The binder covers a largely β-strand surface, with adjoining loops, on a T9SS type A sorting domain-containing protein from a Saprospiraceae bacterium. It is an antibody Fv, with residues numbered sequentially along each chain. All structures and effects on binding are computed, and none has been tested by experiment.

Target sequence: MPLSVEKNLIINGKLIIYPNPASNEIYIKNYFGPISVFDQLSRNCLKTEGNSVDLSELPNGLYLVKTSVGIGKIILNR

Starting Fv: VH: QVQLKESGPGLVAPSQSLSITCTVSGFSLTDYAINWVRQPPEKGLEWLGMINFFGNTYYNSALKSRLSITKDNSKSQVFLKMNSLQTDDTARYYCAMGDDGDGFDYWGQGTLVTVSA VL: NIMMTQSPSSLAVSAGEKVTMSCKSSQSLLQKGYINENVAWYQQKPGQSPKLLIYWVSNRDSGVPDRFTGSGSGTDFTLTINSVQTEDLAVYYCHQSKGLPTFGGGTKLEIK

Modelled complex:
């Protein structure tokens, strides 16, 4: 396994994520797998596996959602 | 493969502006933030600022009035501008990026900028 | 801004010895809703760019030997090298990114 490789590189594509704006939980259409959520400071604030993410503990703002098949942008507004 | 390469002027006179370009490959600037870090000779690392995947910028508060970070996503380039250089701005300037964790796993080689009359 | 204070500033040990170095933040790095505290450790060998060793306090980056371990919580964080090798000669930096990123002042490790 190469040590300097493209680990964690995102495949260029768009996700369908709902609801957006979100308040507590988001769902990713036609997807099951690893999910990572990044805030505006580029921090990885959540990592889970499935088709949904519980955002209830995160502050309001813009987030980037990365998966094995694509990325999406969401607005968290409660 | 992920690469970052800094290109800068080398020598700059005091009171002038510094412009450095970070050219990236192996990833999209719409998906990852780019951070700027400098290191004066024989001293520690100092974070300067970042431009995130949305295009928003954040700066070291001590340097904010002198810094500007912009990018061109289509050219895979990030630009650092620093105004009003003094001799203590002499440093190696790096661009760096983190992938899935909060650390910077990819660094350029850095470019030395010397501020001298 | 969150300050990171590293100690000691330098140390020298023999190969095979255990080394511990400390990083202390000016405020708690615990953050509600986040997986882990945003602490990383970097190794910088002479003439090289920094290399990520540890992220999220204790997770080794890919290819980092087991002898490097990170630990801590709140304000107190530690990098340990369980059996120092001659190639571990470097300056080690801690780094927080709970707020705007800041680095510690570094710990220089020398091998006797």
């Amino acid at each position: 396994m190469p040590l300097s490789v493209e680990k964690n590189l995102i495949i260029n594509g768009k996700l369908i994520i709902y609801p957006n704006p979100a308040s507590n939980e988001i769902y990713i259409k036609n997807y099951f797998g690893p999910i990572s959520v990044f805030d505006q400071l580029s921090r990885n604030c959540l990592k889970t596996e499935g088709n949904s993410v519980d955002l209830s503990e995160l502050p309001n703002g813009l987030y980037l959602v990365k998966t094995s098949v694509g990325i999406g942008k969401i607005i968290l507004n409660r | 493969q992920v690469q970052l390469k800094e290109s800068g002027p080398g020598l700059v006179a005091p009171s002038q502006s510094l412009s450095i370009t970070c050219t990236v490959s192996g990833f999209s600037l719409t998906d990852y933030a780019i951070n700027w870090v400098r290191q004066p000779p024989e001293k520690g690392l100092e974070w300067l600022g970042m431009i995130n995947f949305f295009g928003n910028t954040y700066y070291n508060s001590a340097l904010k009035s002198r810094l500007s970070i912009t990018k061109d996503n289509s050219k895979s380039q990030v630009f650092l501008k620093m105004n009003s250089l003094q001799t203590d701005d002499t440093a190696r300037y790096y661009c760096a990026m983190g992938d899935d964790g909060d650390g910077f796993d990819y660094w350029g080689q850095g470019t030395l900028v010397t501020v001298s009359a | 801004n969150i300050m990171m204070t590293q100690s000691p500033s330098s140390l020298a040990v023999s190969a095979g010895e255990k080394v511990t170095m400390s990083c202390k933040s000016s405020q708690s790095l615990l953050q509600k809703g986040y997986i882990n505290e945003n602490v990383a450790w970097y190794q910088q060998k002479p003439g090289q760019s920094p290399k990520l060793l540890i992220y999220w306090v204790s997770n080794r980056d890919s290819g980092v030997p087991d002898r490097f371990t990170g630990s801590g919580s709140g304000t107190d964080f530690t990098l340990t090298i369980n059996s120092v090798q001659t190639e571990d000669l470097a300056v080690y930096y801690c780094h927080q990114s709970k707020g705007l990123p800041t680095f510690g002042g570094g710990t220089k490790l020398e091998i006797k």

The heavy chain initially meets target Leu9, the Gln40–Leu41 loop and a hydrophobic patch around Phe38 and Leu64, while both chains approach target Arg43–Lys47. Each design is compared with the reference, the best sequence so far, beginning with the starting Fv.

Combining heavy Asn56Met and Tyr106Phe with light Ser97Phe and Gly99Pro leaves predicted binding about the same. Heavy Met56 packs against target Gln40 and light Phe97 against Leu41 and Arg43, while light Pro99 remains marginal and heavy Phe106 loses the tyrosine's faint contact with Ser4–Glu6. The added packing brings no net benefit, and the reference stays.

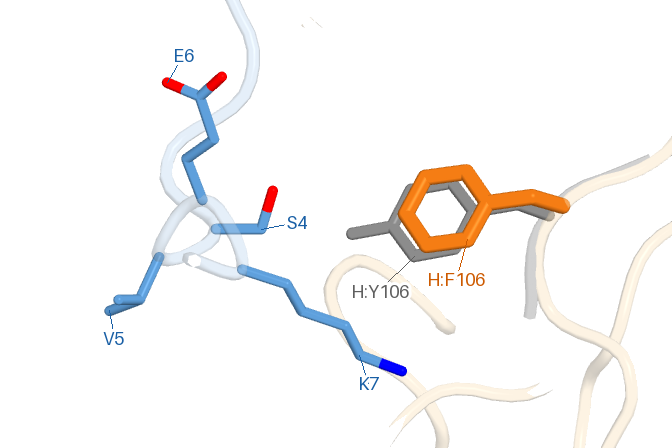
Heavy Tyr106Phe near target Ser4–Lys7, with the old side chain gray, the new one orange and target residues blue. Dashes in these pictures mark polar contacts in a single prediction; the discussion ignores those that don't recur across predictions.

Heavy Phe54Leu gives a predicted loss. The phenylalanine lies against target Gln40, Leu62, Tyr63 and Lys73, a broad surface that leucine may be too small to cover. The variant cannot be placed reliably, so its contacts are unknown.

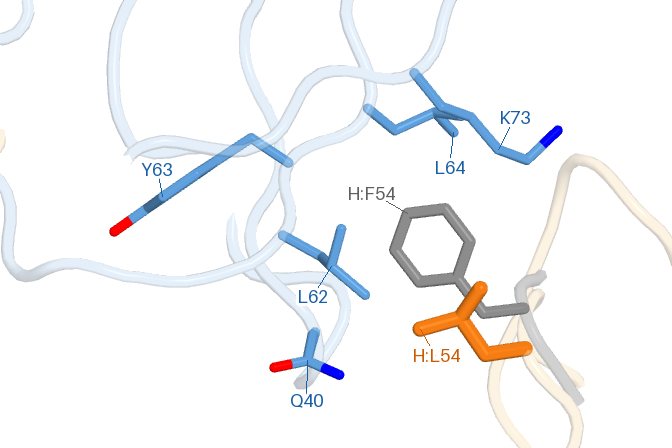
Heavy Phe54Leu with target Gln40, Leu62, Tyr63, Leu64 and Lys73.

Light Lys32Arg is predicted to be harmless but no improvement, and is not kept. Both basic side chains only graze target Glu57, consistent with a peripheral position.

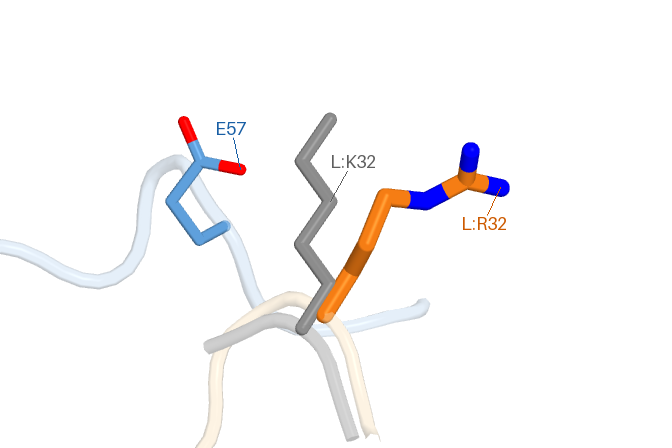
Light Lys32Arg beside target Glu57.

A design with heavy Phe53His, Asp99Tyr and Asp100Asn plus light Asp61Glu ranks worse. In the reference, heavy Phe53 rests on target Phe38, Ser42 and Leu64, heavy Asp99 hydrogen-bonds to Asn8, and heavy Asp100 bonds to Asn44 and pairs with Lys47; light Asp61 has no stable contact. Lost hydrophobicity or lost charge could be responsible, but the new binding mode is uncertain and no substitution is isolated.

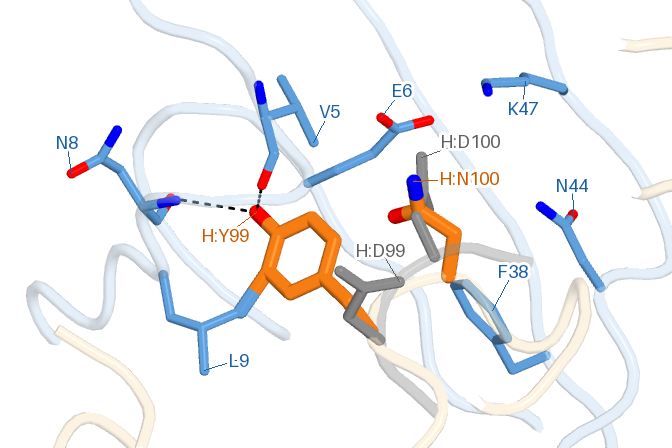
Heavy Asp99Tyr and Asp100Asn with target residues including Asn8, Asn44 and Lys47.

With heavy Asp102Glu, predicted binding is weaker. The aspartate hydrogen-bonds to the backbone of target Asn44, and the variant yields no dependable model. Since the charge is unchanged, the extra methylene probably spoils the fit.

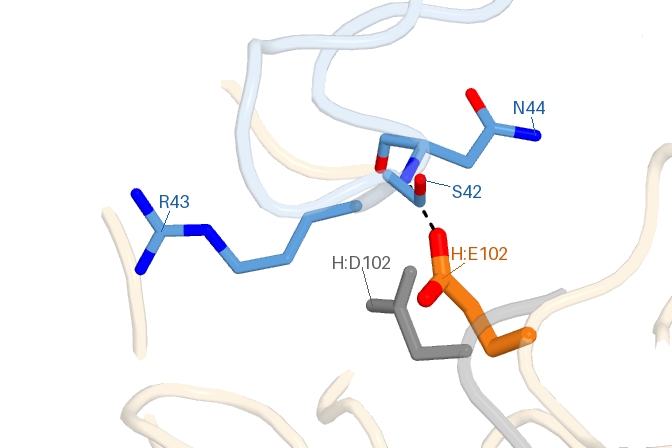
Heavy Asp102Glu beside target Ser42, Arg43 and Asn44.

Heavy Asp31Ser produces a large predicted gain and becomes the reference. Serine keeps the backbone hydrogen bond to target Lys66 but gives up the contact with Ile71. New packing appears elsewhere: heavy Phe27 on target Leu9, heavy Phe54 on Leu64 and heavy Asp100 on Phe38. Removing a carboxylate from a hydrophobic neighborhood may let the heavy chain settle more closely.

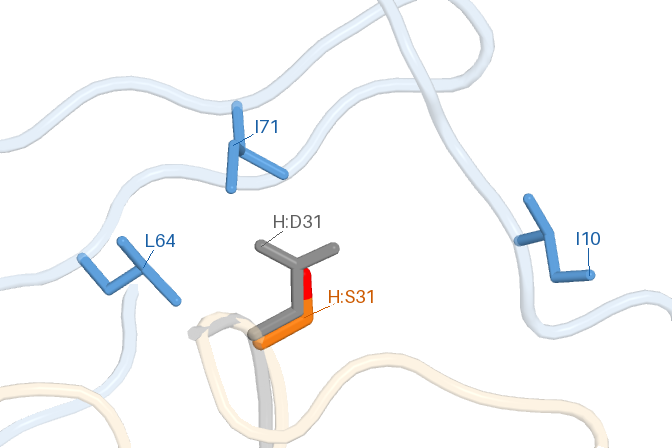
Heavy Asp31Ser near target Ile10, Leu64 and Ile71.

Heavy Tyr58His ranks far worse. Tyrosine packs against target Gln40 and Leu41, and the smaller, more polar imidazole is plausibly a poor cover for the leucine, although the variant's placement is too uncertain to confirm this.

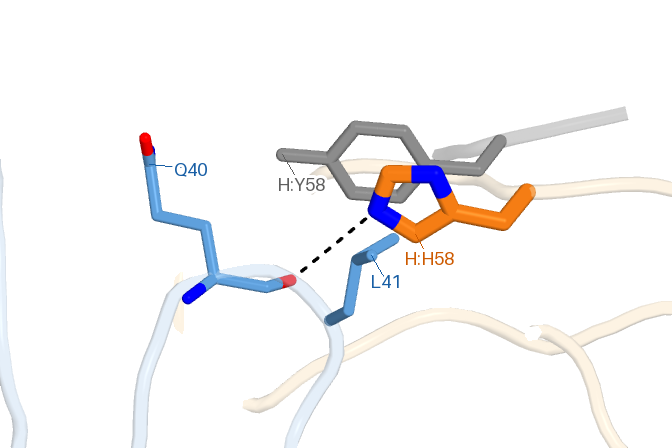
Heavy Tyr58His beside target Gln40 and Leu41.

Heavy Met50Arg is predicted to be very harmful. Methionine offers target Leu41 a flexible, nonpolar partner. No trustworthy arrangement emerges for arginine, which would presumably bury a charge against that leucine.

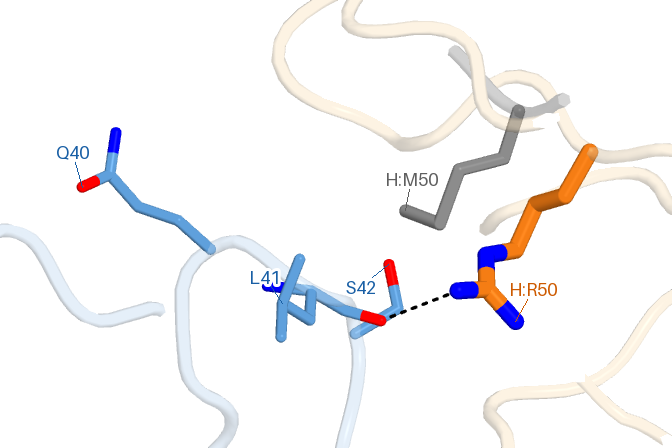
Heavy Met50Arg with target Gln40, Leu41 and Ser42.

Predicted binding is stronger with heavy Tyr32Phe, which is carried forward. Both rings pack on target Leu9, so the contacts do not explain the difference. Shedding the hydroxyl may simply suit a nonpolar neighbor.

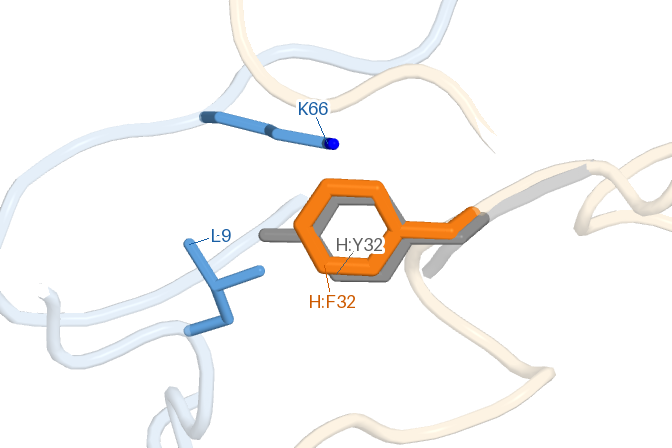
Heavy Tyr32Phe near target Leu9 and Lys66.

Heavy Asn56Gln and Asp105Glu together with light Ile35Arg and Ser97His give a predicted gain, and all four enter the reference. Heavy Gln56 packs on and hydrogen-bonds to target Gln40, which the shorter asparagine hardly reached. Light His97 bonds to the Leu41 backbone and lies against Arg43, where serine made only glancing contact. Light Arg35, however, loses isoleucine's backbone bond to Cys45 and its packing on Cys45 and Leu46, and heavy position 105 stays out of steady contact. The new hydrogen bonds may outweigh these losses, but credit belongs only to the set.

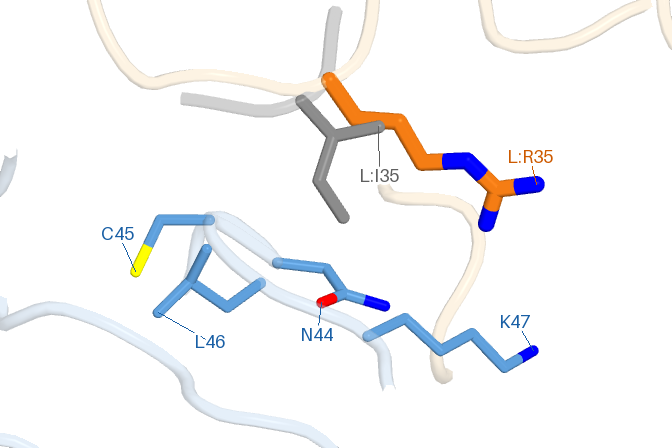
Light Ile35Arg alongside target Asn44, Cys45, Leu46 and Lys47.

The reversion heavy Ser31Asp causes a large predicted loss. The backbone bond to target Lys66 persists, and the aspartate again presses on Ile71. Serine is thus preferred in two backgrounds, supporting the inference that this contact is unfavorable for a charged side chain.

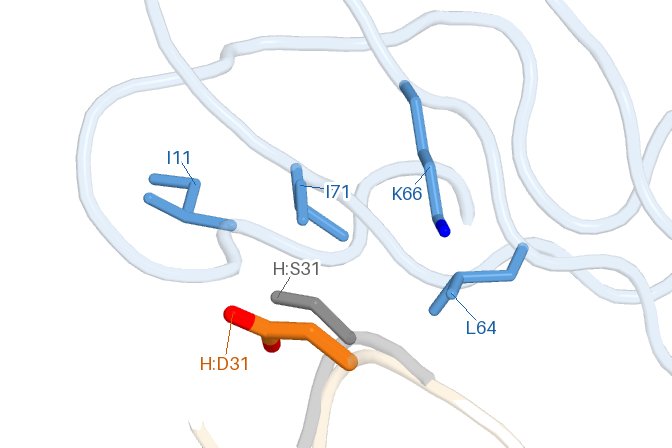
Heavy Ser31Asp with target Ile11, Leu64, Lys66 and Ile71.

Light Tyr34Trp has a neutral predicted effect and is not adopted. Tryptophan forfeits the hydrogen bonds to target Asp39 and Arg43, but keeps the packing on Arg43 and Cys45 and extends it to Asn44. Heavy Asp100 loses its salt bridge to target Lys47, while heavy Asp99 gains contact with Leu9. Broader packing may offset the missing polar interactions.

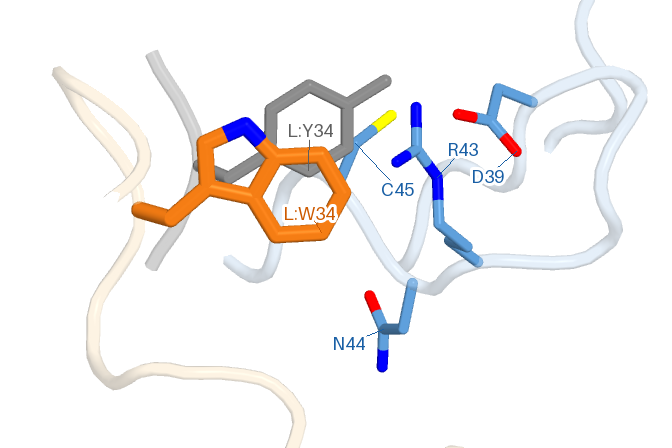
Light Tyr34Trp with target Asp39, Arg43, Asn44 and Cys45.

For heavy Phe53Ala, predicted binding is much weaker. The ring's packing on target Phe38, Ser42 and Leu64 disappears, and alanine merely brushes Leu64 and Lys73. A methyl group apparently leaves this hydrophobic patch unfilled.

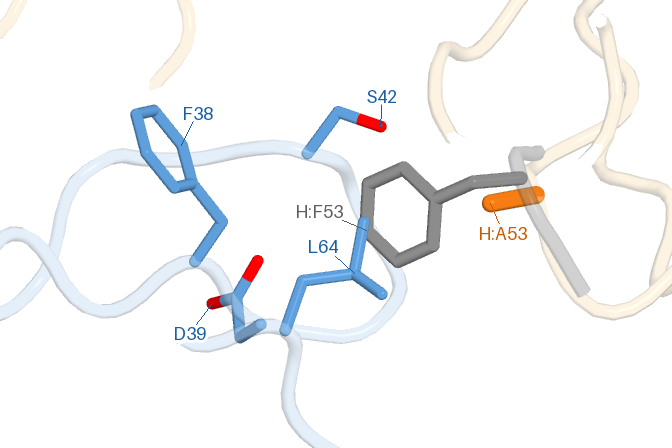
Heavy Phe53Ala with target Phe38, Asp39, Ser42 and Leu64.

Heavy Phe27Leu is predicted to be harmful. Either residue makes only slight contact with target Leu9 and Ile10, so the cause may be indirect, perhaps a change in loop support. Elsewhere, heavy Glu105 gains a salt bridge to target Lys7 and heavy Asp100 loses its bridge to Lys47.

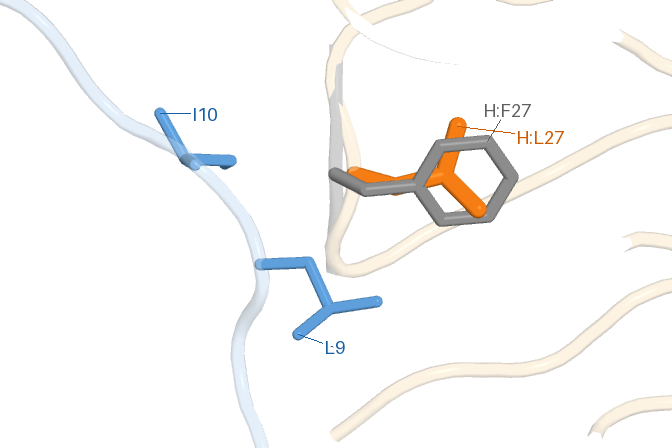
Heavy Phe27Leu near target Leu9 and Ile10.

The combination of heavy Ser31Tyr, Gln56Ser and Asp100Met with light Tyr34Trp ranks far worse. Heavy Tyr31 packs on target Ile71 without the backbone bond to Lys66, and heavy Ser56 loses the bond to Gln40. Heavy Met100 retains the backbone bond to Asn44 but trades the Lys47 salt bridge for packing on Lys66. Heavy Val2 and Phe32 also leave Leu9, and heavy Phe54 leaves Leu64, although heavy Thr30 gains a bond to Lys73. Light Trp34 packs as it did alone, when it was tolerated, so suspicion falls on the heavy substitutions collectively.

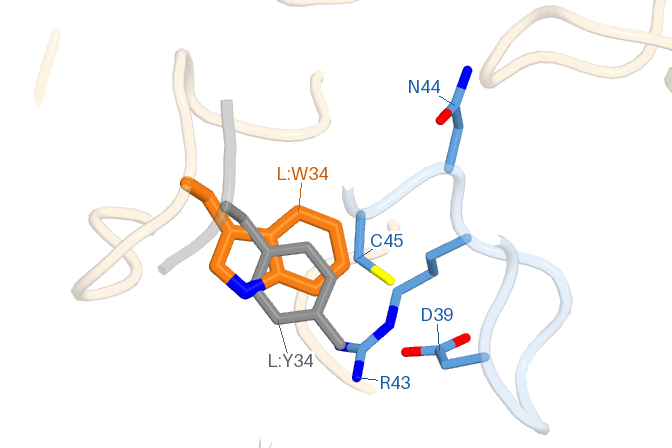
Light Tyr34Trp in the combined design, with target Asp39 and Arg43–Cys45.

Heavy Ser31Gln, Phe32Tyr, Asp99Tyr and Tyr106Phe together bring a predicted loss. Gln31 keeps the backbone bond to target Lys66 and reaches Ile11 and Ile71, while Tyr99 replaces a salt bridge to target Lys7 with packing and hydrogen bonds at Lys7 and Asn8. Heavy Glu105 and light Asp61 now pair with Lys7, but heavy Asp100 loses Lys47. Heavy positions 2, 32 and 106 all cease to pack on target Leu9, which may matter more than the added contacts, though the individual effects are unresolved.

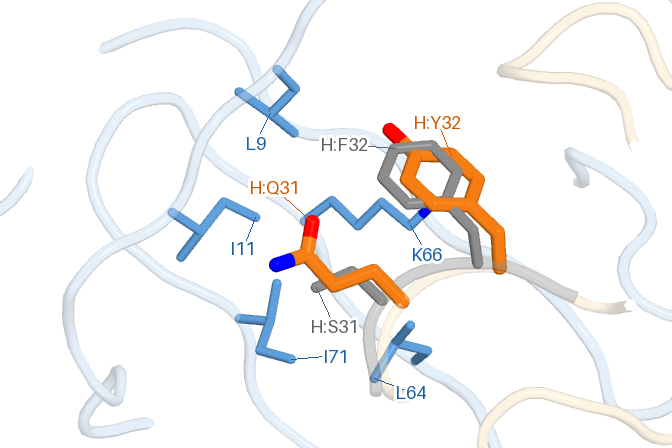
Heavy Ser31Gln and Phe32Tyr with target Leu9, Ile11, Leu64, Lys66 and Ile71.

The best design overall carries heavy Asp31Ser, Tyr32Phe, Asn56Gln and Asp105Glu with light Ile35Arg and Ser97His. It ranks far better than the starting Fv, and its interface is modeled with confidence.

Best design: VH: QVQLKESGPGLVAPSQSLSITCTVSGFSLTSFAINWVRQPPEKGLEWLGMINFFGQTYYNSALKSRLSITKDNSKSQVFLKMNSLQTDDTARYYCAMGDDGDGFEYWGQGTLVTVSA VL: NIMMTQSPSSLAVSAGEKVTMSCKSSQSLLQKGYRNENVAWYQQKPGQSPKLLIYWVSNRDSGVPDRFTGSGSGTDFTLTINSVQTEDLAVYYCHQHKGLPTFGGGTKLEIK

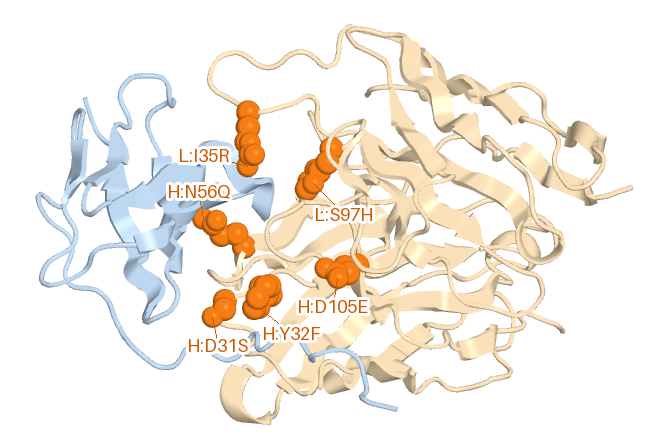
The final complex, with the target pale blue, the binder pale orange and the substituted side chains as orange spheres.

For this target, the predictions favor substantial nonpolar side chains over the hydrophobic sites: heavy Phe53 and Phe54 on the patch around target Phe38, Leu62 and Leu64, heavy Met50 and Tyr58 on Leu41, and heavy Phe32, accompanied by Val2 and Tyr106, on Leu9. Heavy position 27 also prefers phenylalanine to leucine. Beside target Ile71, heavy position 31 fares best as a small, uncharged serine whose backbone bonds to Lys66.

The favored polar contacts include heavy Asp102 at the target Asn44 backbone and, with less direct evidence, heavy Asp99 and Asp100 opposite Lys7 and Lys47. Heavy Gln56 and light His97 supply hydrogen bonds to the Gln40–Leu41 loop, though they are supported only as part of a group, and light position 34 accepts either tyrosine or tryptophan against Arg43. The predictions argue against shrinking the heavy-chain aromatic anchors, placing charge next to target Leu41 or Ile71, and lengthening heavy Asp102.